Researcher: A loop tryptophan sits beside the largely hydrophobic strands of this site, on a glycoside hydrolase family 97 C-terminal domain-containing protein from Phocaeicola.

The target is: MLKYLAEVPTSWDQTIPLAACVGEYAVLAKQKGNTWYIGGLNAWGERTIQVDCSFLPQDKKYTIEIFQDKKRSNKNANLYEHKIMDMDNKNIIEMFMASGGGFVMVIREK

The starting minibinder, 67 residues with two helices, is: MDEERELKKEAREFLESFLEELKELLKYRKEEAEENGTEETEEVVKTIENLIRVAEEKIESFDEALQ

Co-folded model of the target and the binder:
């Protein structure tokens, strides 16, 4: 499953599959220009995953903007949190995904 | 703010690309199941269909925020 995602033709500069649990969730990174995007999609069951940022170029600093599920959003699936933080390629970021939810990170070099 | 609106548009565009890749994967996995159908291949197809639904709902959420 994850390998075939990387083979799909696209107008994006790069696509990197980061994680897949067969039948449950997928995490994908894409690059366009100087911006990286990481997205996670979760089918069933709440989960917290670790996103390893080591695929990013080393010796650089990044600003990450995160759109993620609220833990108590089961009655309002349209709500999300927007967070901003600094990071580098050594970070591992824990990301919560609601049942039927997910997240998007937008990452730019500082 | 114009910057926050642009950020949401970029996130939405990324999700559309993710969605399109899931749709291509679904097509590939359905063709595989037609040739070598098993309970496992059918479960994979259903899972991809669910992930597509999740992606579509997230895109709609961004569309609502951009209104």
């Amino acid at each position: 499953m994850l390998k075939y995602l990387a083979e799909v033709p696209t107008s994006w500069d790069q696509t990197i599959p980061l994680a897949a649990c067969v039948g449950e969730y997928a995490v994908l990174a894409k690059q366009k220009g100087n911006t990286w995007y990481i997205g996670g999609l979760n089918a069933w069951g709440e989960r917290t995953i670790q996103v390893d940022c080591s695929f990013l170029p080393q010796d650089k600093k990044y600003t990450i903007e995160i759109f993620q599920d609220k833990k108590r959003s089961n009655k309002n699936a349209n709500l999300y949190e927007h967070k901003i933080m600094d990071m580098d390629n050594k970070n591992i970021i824990e990301m919560f995904m609601a049942s039927g939810g997910g997240f998007v990170m937008v990452i730019r070099e500082k | 703010m114009d910057e926050e609106r642009e950020l949401k548009k970029e996130a939405r565009e990324f999700l559309e690309s993710f969605l399109e890749e899931l749709k291509e994967l679904l097509k590939y996995r359905k063709e595989e199941a037609e040739e070598n159908g098993t309970e496992e291949t059918e479960e994979v197809v259903k899972t991809i269909e669910n992930l597509i639904r999740v992606a579509e709902e997230k895109i709609e959420s961004f569309d609502e925020a951009l209104q």

Modeller: All the structures and binding effects we discuss are computed, and none is measured.

Researcher: What does E21D+V54T+E64I do to the binder?

Modeller: It is expected to help. In helix 2, T54 keeps valine's contacts with target L41, G100 and G101, and adds a hydrogen bond to the N42 backbone. D21 retains the salt bridge to target K30, while I64 has no lasting contact. The new bond may contribute, but no replacement is isolated. This design becomes the parent sequence, on which further replacements are made.

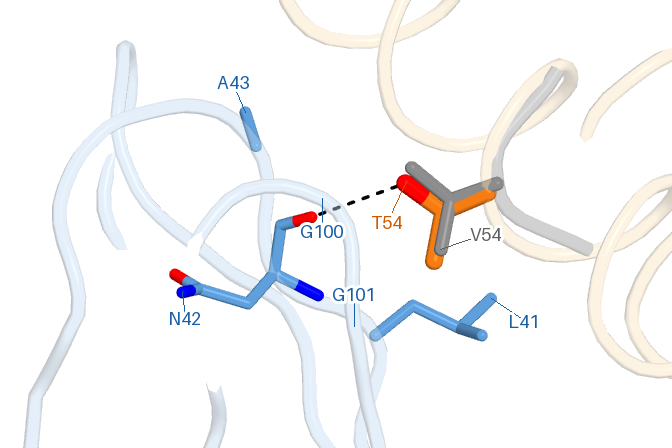
V54T near target L41, N42 and G100, with the old side chain gray, the new one orange and target residues blue. Only one of the repeated predictions is pictured each time, with dashes for its possible hydrogen bonds; some don't hold up in repeat predictions, and the text doesn't count them.

Researcher: And L7F+F18L+D21N, all in helix 1?

Modeller: That design is expected to be a weaker binder. Leucine at 18 loses the ring's contacts with target A26, G39 and L41, and N21 trades the salt bridge to target K30 for hydrogen bonds. F7 reaches target R108, apparently too little to compensate.

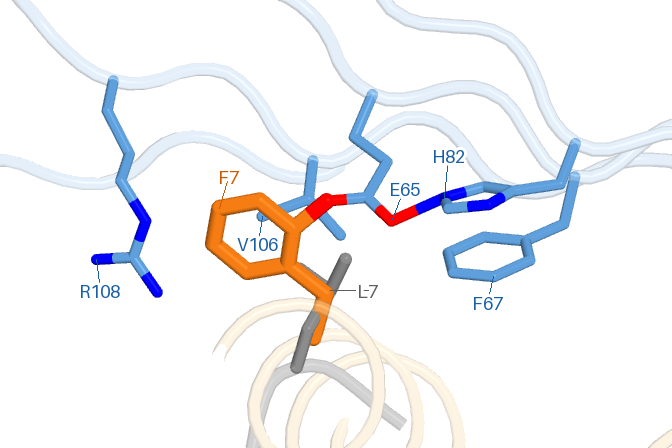
L7F beside target E65, F67, V106 and R108.

Researcher: How does L7I+S17Q+L51F fare?

Modeller: Predicted binding is about the same, so the parent sequence stays. I7 keeps leucine's contacts with target E65, F67 and V106. F51 extends to target E24 and A26, while Q17 loses serine's hydrogen bond to target K30. Gains and losses may cancel.

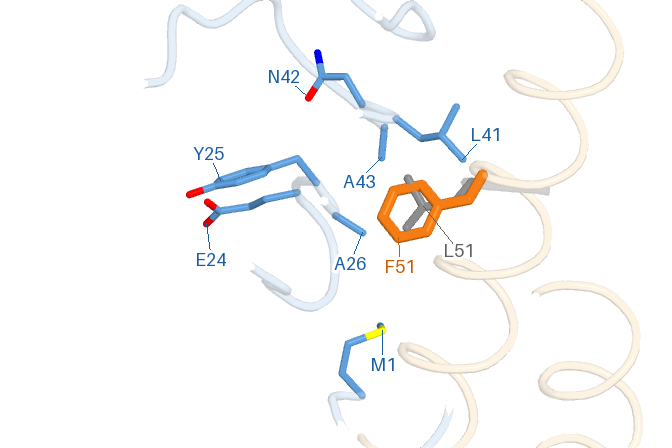
L51F among target E24, Y25, A26 and L41.

Researcher: What about L22F+L51I+A55S?

Modeller: It is computed to be strongly unfavorable. F22 touches target A26 and S55 stays on L41, but I51 loses leucine's hold on target Y25, L41, N42 and A43. Binder T54 also loses packing. Isoleucine branches closer to the backbone, which may suit this patch poorly.

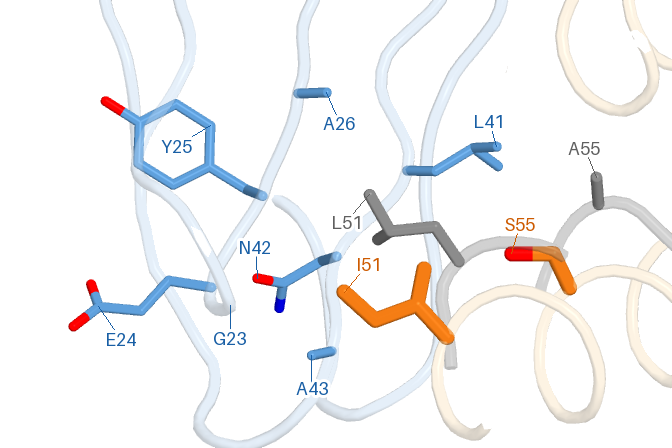
L51I+A55S near target Y25, L41 and A43.

Researcher: And E10F+N50R+T54Y?

Modeller: This is expected to hurt greatly, and the binder cannot be placed reliably. Phenylalanine cannot reproduce E10's hydrogen bond to target Y37 or its salt bridge to R108, and tyrosine may be too bulky where T54 meets the target's glycine loop. Either explanation is an inference from the parent sequence.

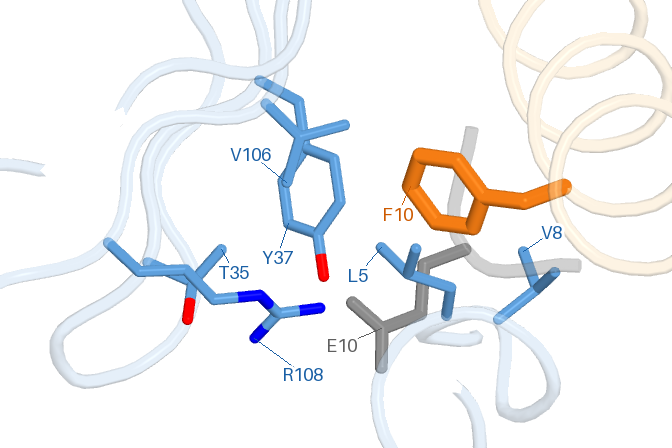
E10F beside target Y37 and R108.

Researcher: What comes of L15R+L25E+E43D?

Modeller: A much weaker binder is expected. R15 puts a charge against hydrophobic target V104, a plausible cost. E25 gains backbone hydrogen bonds near the target's N-terminus, but binder L7 leaves target F67, and binder T47 loses its bond to target G23. D43 makes no stable contact.

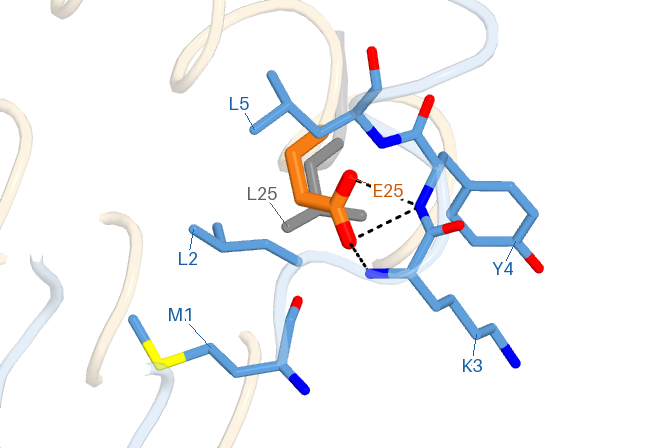
L25E alongside target M1 through L5.

Researcher: How about F18G+N50I+L51Q?

Modeller: It is computed to be highly unfavorable. Glycine removes the ring lying across target A26, L28, G39 and L41, and polar Q51 retains only target L41. Although I50 settles against target A43 and W44, stripping two hydrophobic anchors probably costs much more.

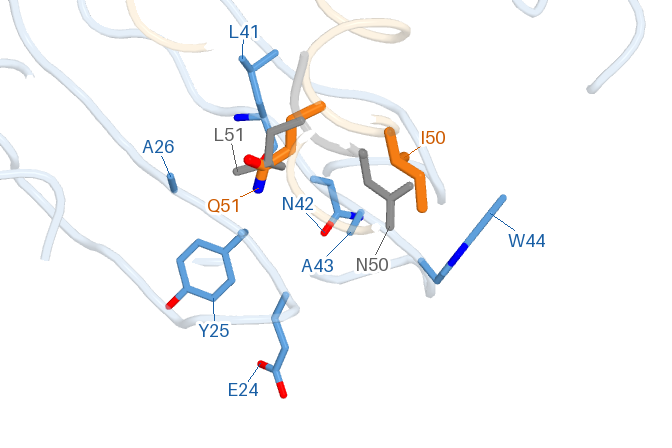
L51Q+N50I near target L41, A43 and W44.

Researcher: And F14L+E43D+I48V?

Modeller: These replacements are expected to hurt. L14 still meets target W12, K30, Y37 and V104, but misses I38 and G39, which phenylalanine reaches. V48 loses target M1, and D43 remains unengaged. The smaller side chains seem to leave the interface underfilled.

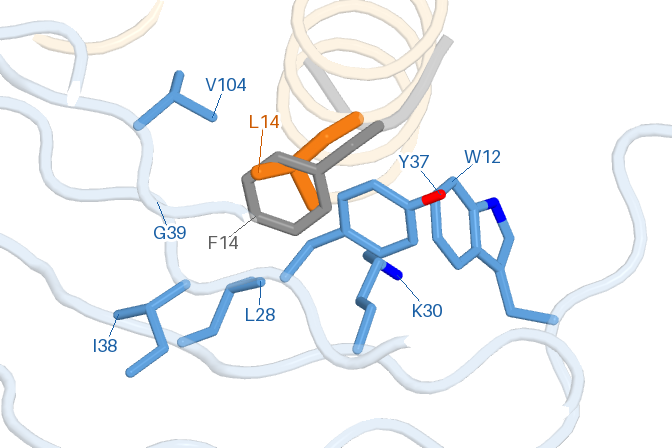
F14L among target W12, Y37, I38 and G39.

Researcher: What does E10A+L15R+S17R do?

Modeller: It is expected to hurt badly, with no trustworthy bound arrangement. Alanine removes the carboxylate that pairs with target R108, while arginines arrive at positions facing target V104 and K30. Positive charge probably suits neither a hydrophobic neighbor nor a lysine.

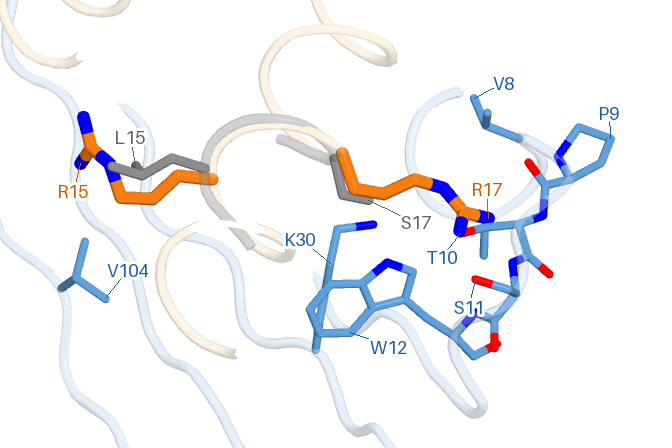
S17R+L15R laid onto the earlier design's pose, near target W12, K30 and V104.

Researcher: And A11W+E24M+L51M?

Modeller: The combination is computed to be very unfavorable, and its placement is uncertain. In the parent sequence, little A11 lies against target F67, so tryptophan may hold helix 1 off the strands. The methionines could also contribute.

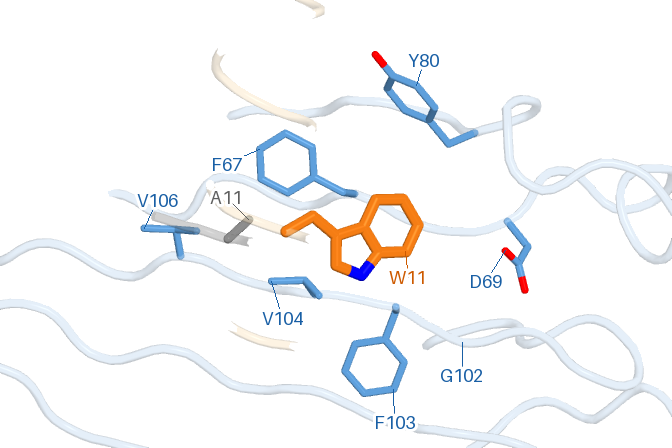
A11W near target F67, Y80 and V104.

Researcher: What about K8I+F14W+E43Q?

Modeller: This design is expected to be a far weaker binder, and no dependable complex emerges. F14 fits between target W12, Y37 and V104, where a larger indole may not. Binder K8, which rests on target F67, changes too, so the cause is unresolved.

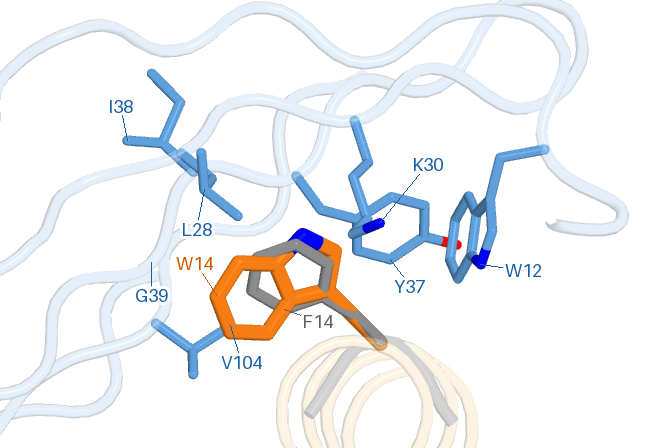
F14W among target W12, K30, Y37 and V104.

Researcher: How does Y28F+R29A+T54V compare?

Modeller: It is computed to be roughly neutral and is not kept. F28 loses target Y4, and A29 gives up only a glancing contact. V54 preserves threonine's packing without the bond to target N42, suggesting that this bond is dispensable here.

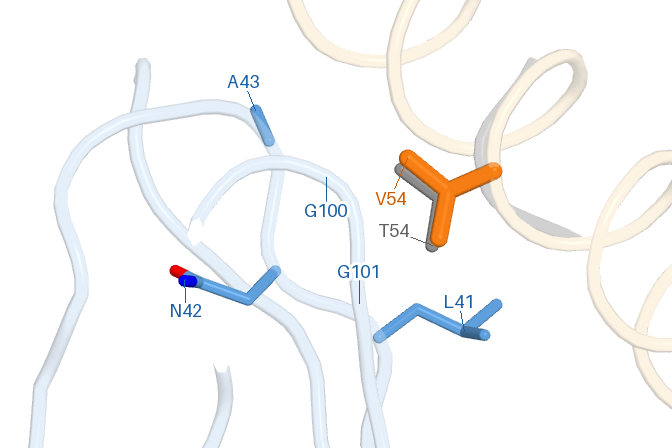
T54V beside target L41, N42 and G101.

Researcher: And L7F+F14L+R29M?

Modeller: That is expected to hurt substantially. L14 loses target W12 and G39, although F7 adds target I66 and H82 and M29 finds target Y4. Extra peripheral contacts apparently cannot make up for the central ring, though F7 may carry its own cost.

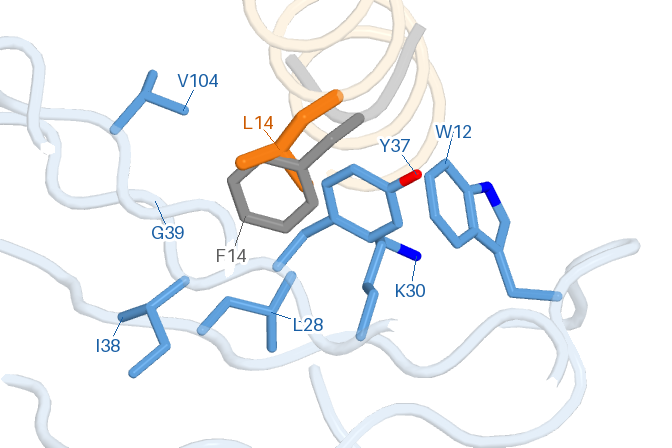
F14L near target W12, K30 and G39.

Researcher: What happens with R29A+G37K+T54V?

Modeller: Little change in binding is predicted, and the parent sequence stands. Neither A29 nor K37, in the binder's loop, engages the target. V54 again covers target L41, G100 and G101, so a small branched shape may matter more than the hydroxyl.

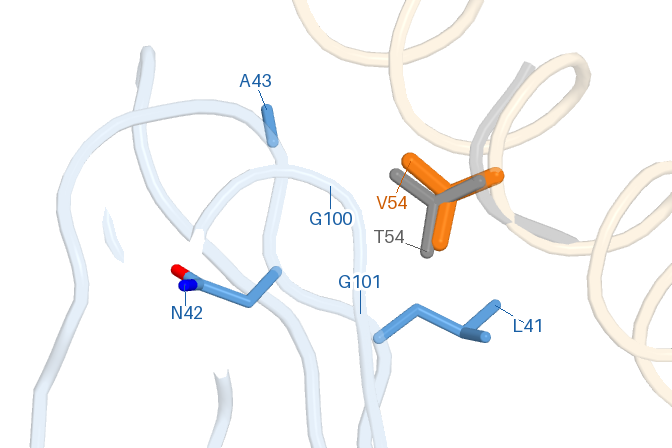
T54V against target L41, G100 and G101.

Researcher: And L22Y+L51A+K58L?

Modeller: It is computed to be severely unfavorable, leaving the binding mode undefined. Alanine is probably too short for L51's patch, and leucine cannot replace K58's salt bridge to target D69. Y22 adds bulk where leucine only grazes target L41.

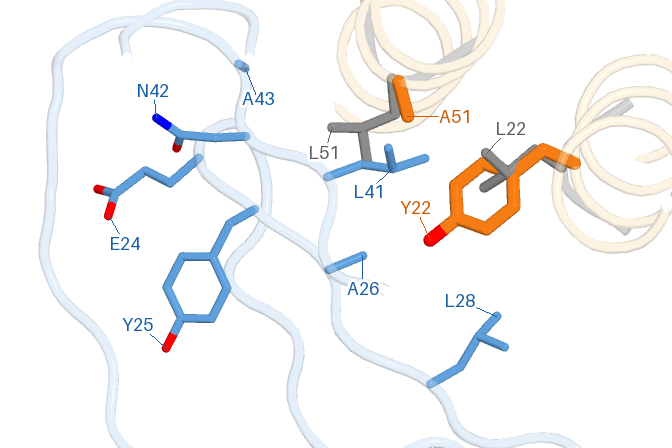
L51A+L22Y near target Y25, A26 and L41.

Researcher: What about L7I+F18Y+Y28W?

Modeller: This is expected to be a stronger binder, and becomes the parent sequence. Y18 keeps a ring on target L28, G39 and L41 while hydrogen bonding to the A26 backbone, which plausibly rewards its hydroxyl. I7 preserves leucine's contacts, and W28 loses target Y4. Binder S61 and I64 also gain target L79, so the credit is uncertain.

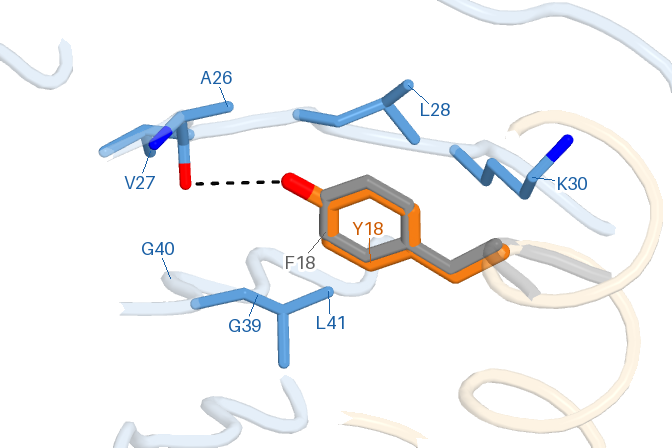
F18Y among target A26, L28, G39 and L41.

Researcher: How does L25A+E57R+S61D fare?

Modeller: It is computed to be favorable, and all three replacements enter the parent sequence. Where E57 only brushes target G100, R57 lies against it and bonds to its backbone, plausibly because arginine offers reach and hydrogen bond donors. D61 stays on target L79, and position 25 has no steady partner before or after.

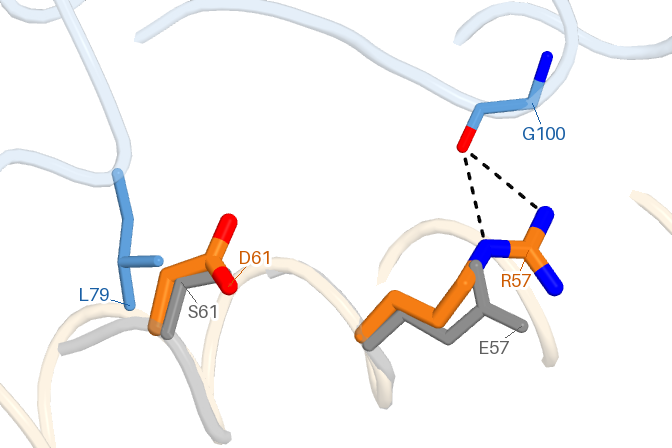
S61D+E57R beside target L79 and G100.

Researcher: And Y18F+E24R+E43H?

Modeller: That set is expected to hurt. F18 fills the same patch but cannot bond to target A26. R24 gains target V8, position 43 shifts from target V22 to G23, and binder V44 loses V22. The missing hydroxyl is one likely cause.

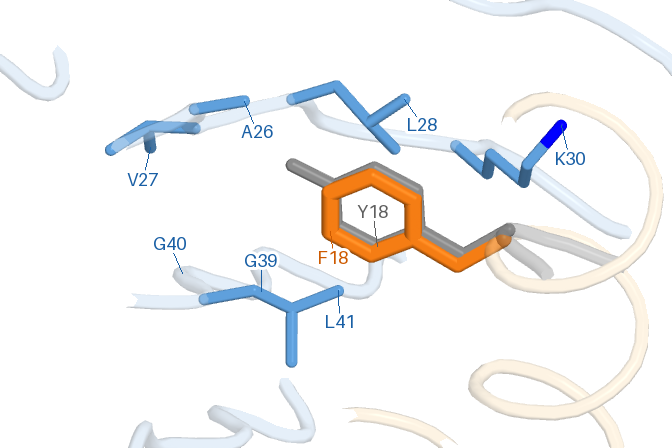
Y18F near target A26, L28 and L41.

Researcher: What does Y18F+T54V+K58M do?

Modeller: A weaker binder is expected. Hydrophobic contact persists, but F18 loses the bond to target A26, V54 those to target N42 and G100, and M58 the salt bridge to target D69. Binder D61 now sits near that same aspartate, where like charges may repel.

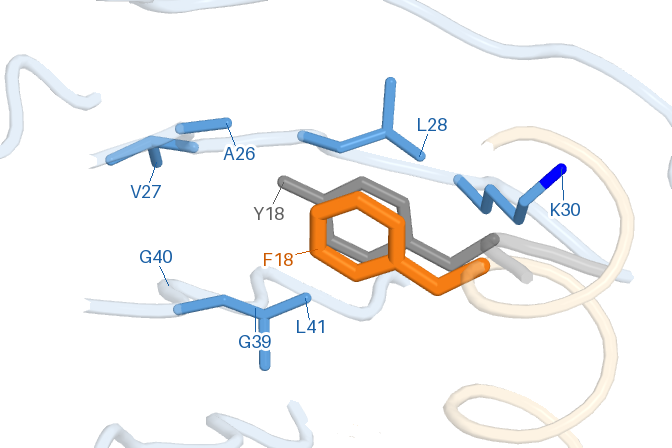
Y18F beside target A26, G39 and L41.

Researcher: Which design is best overall?

Modeller: The one carrying L7I+F18Y+E21D+L25A+Y28W+V54T+E57R+S61D+E64I. It is expected to be a much stronger binder than the start, with a confidently predicted interface.

Its sequence is: MDEEREIKKEAREFLESYLEDLKEALKWRKEEAEENGTEETEEVVKTIENLIRTAERKIEDFDIALQ

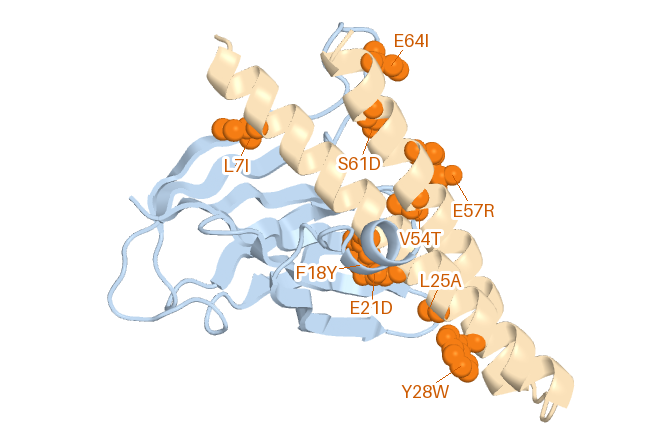
The final complex, with the target pale blue, the binder pale orange and side chains that differ from the start as orange spheres.

Researcher: What does this target want from a binder?

Modeller: The predictions favor a closely fitted hydrophobic core edged by polar contacts, though grouped replacements make each preference an inference. On binder helix 1, that means phenylalanine at 14 beside target W12, and tyrosine at 18 bonding to the target's A26 backbone. Leucine or isoleucine at 7, alanine at 11 and leucine at 15 cover the target's F67 and V104 patch, while acids at 10 and 21 pair with target R108 and K30.

On helix 2, they favor leucine at 51, with phenylalanine apparently tolerated, and compact threonine or valine at 54. Arginine at 57 reaches target G100, and lysine at 58 pairs with target D69.

They disfavor shrinking the rings at 14 and 18, tryptophan at 11 or 14, a large ring at 54, arginine at 15, short, polar or beta-branched residues at 51, and removing the charges that complement the target.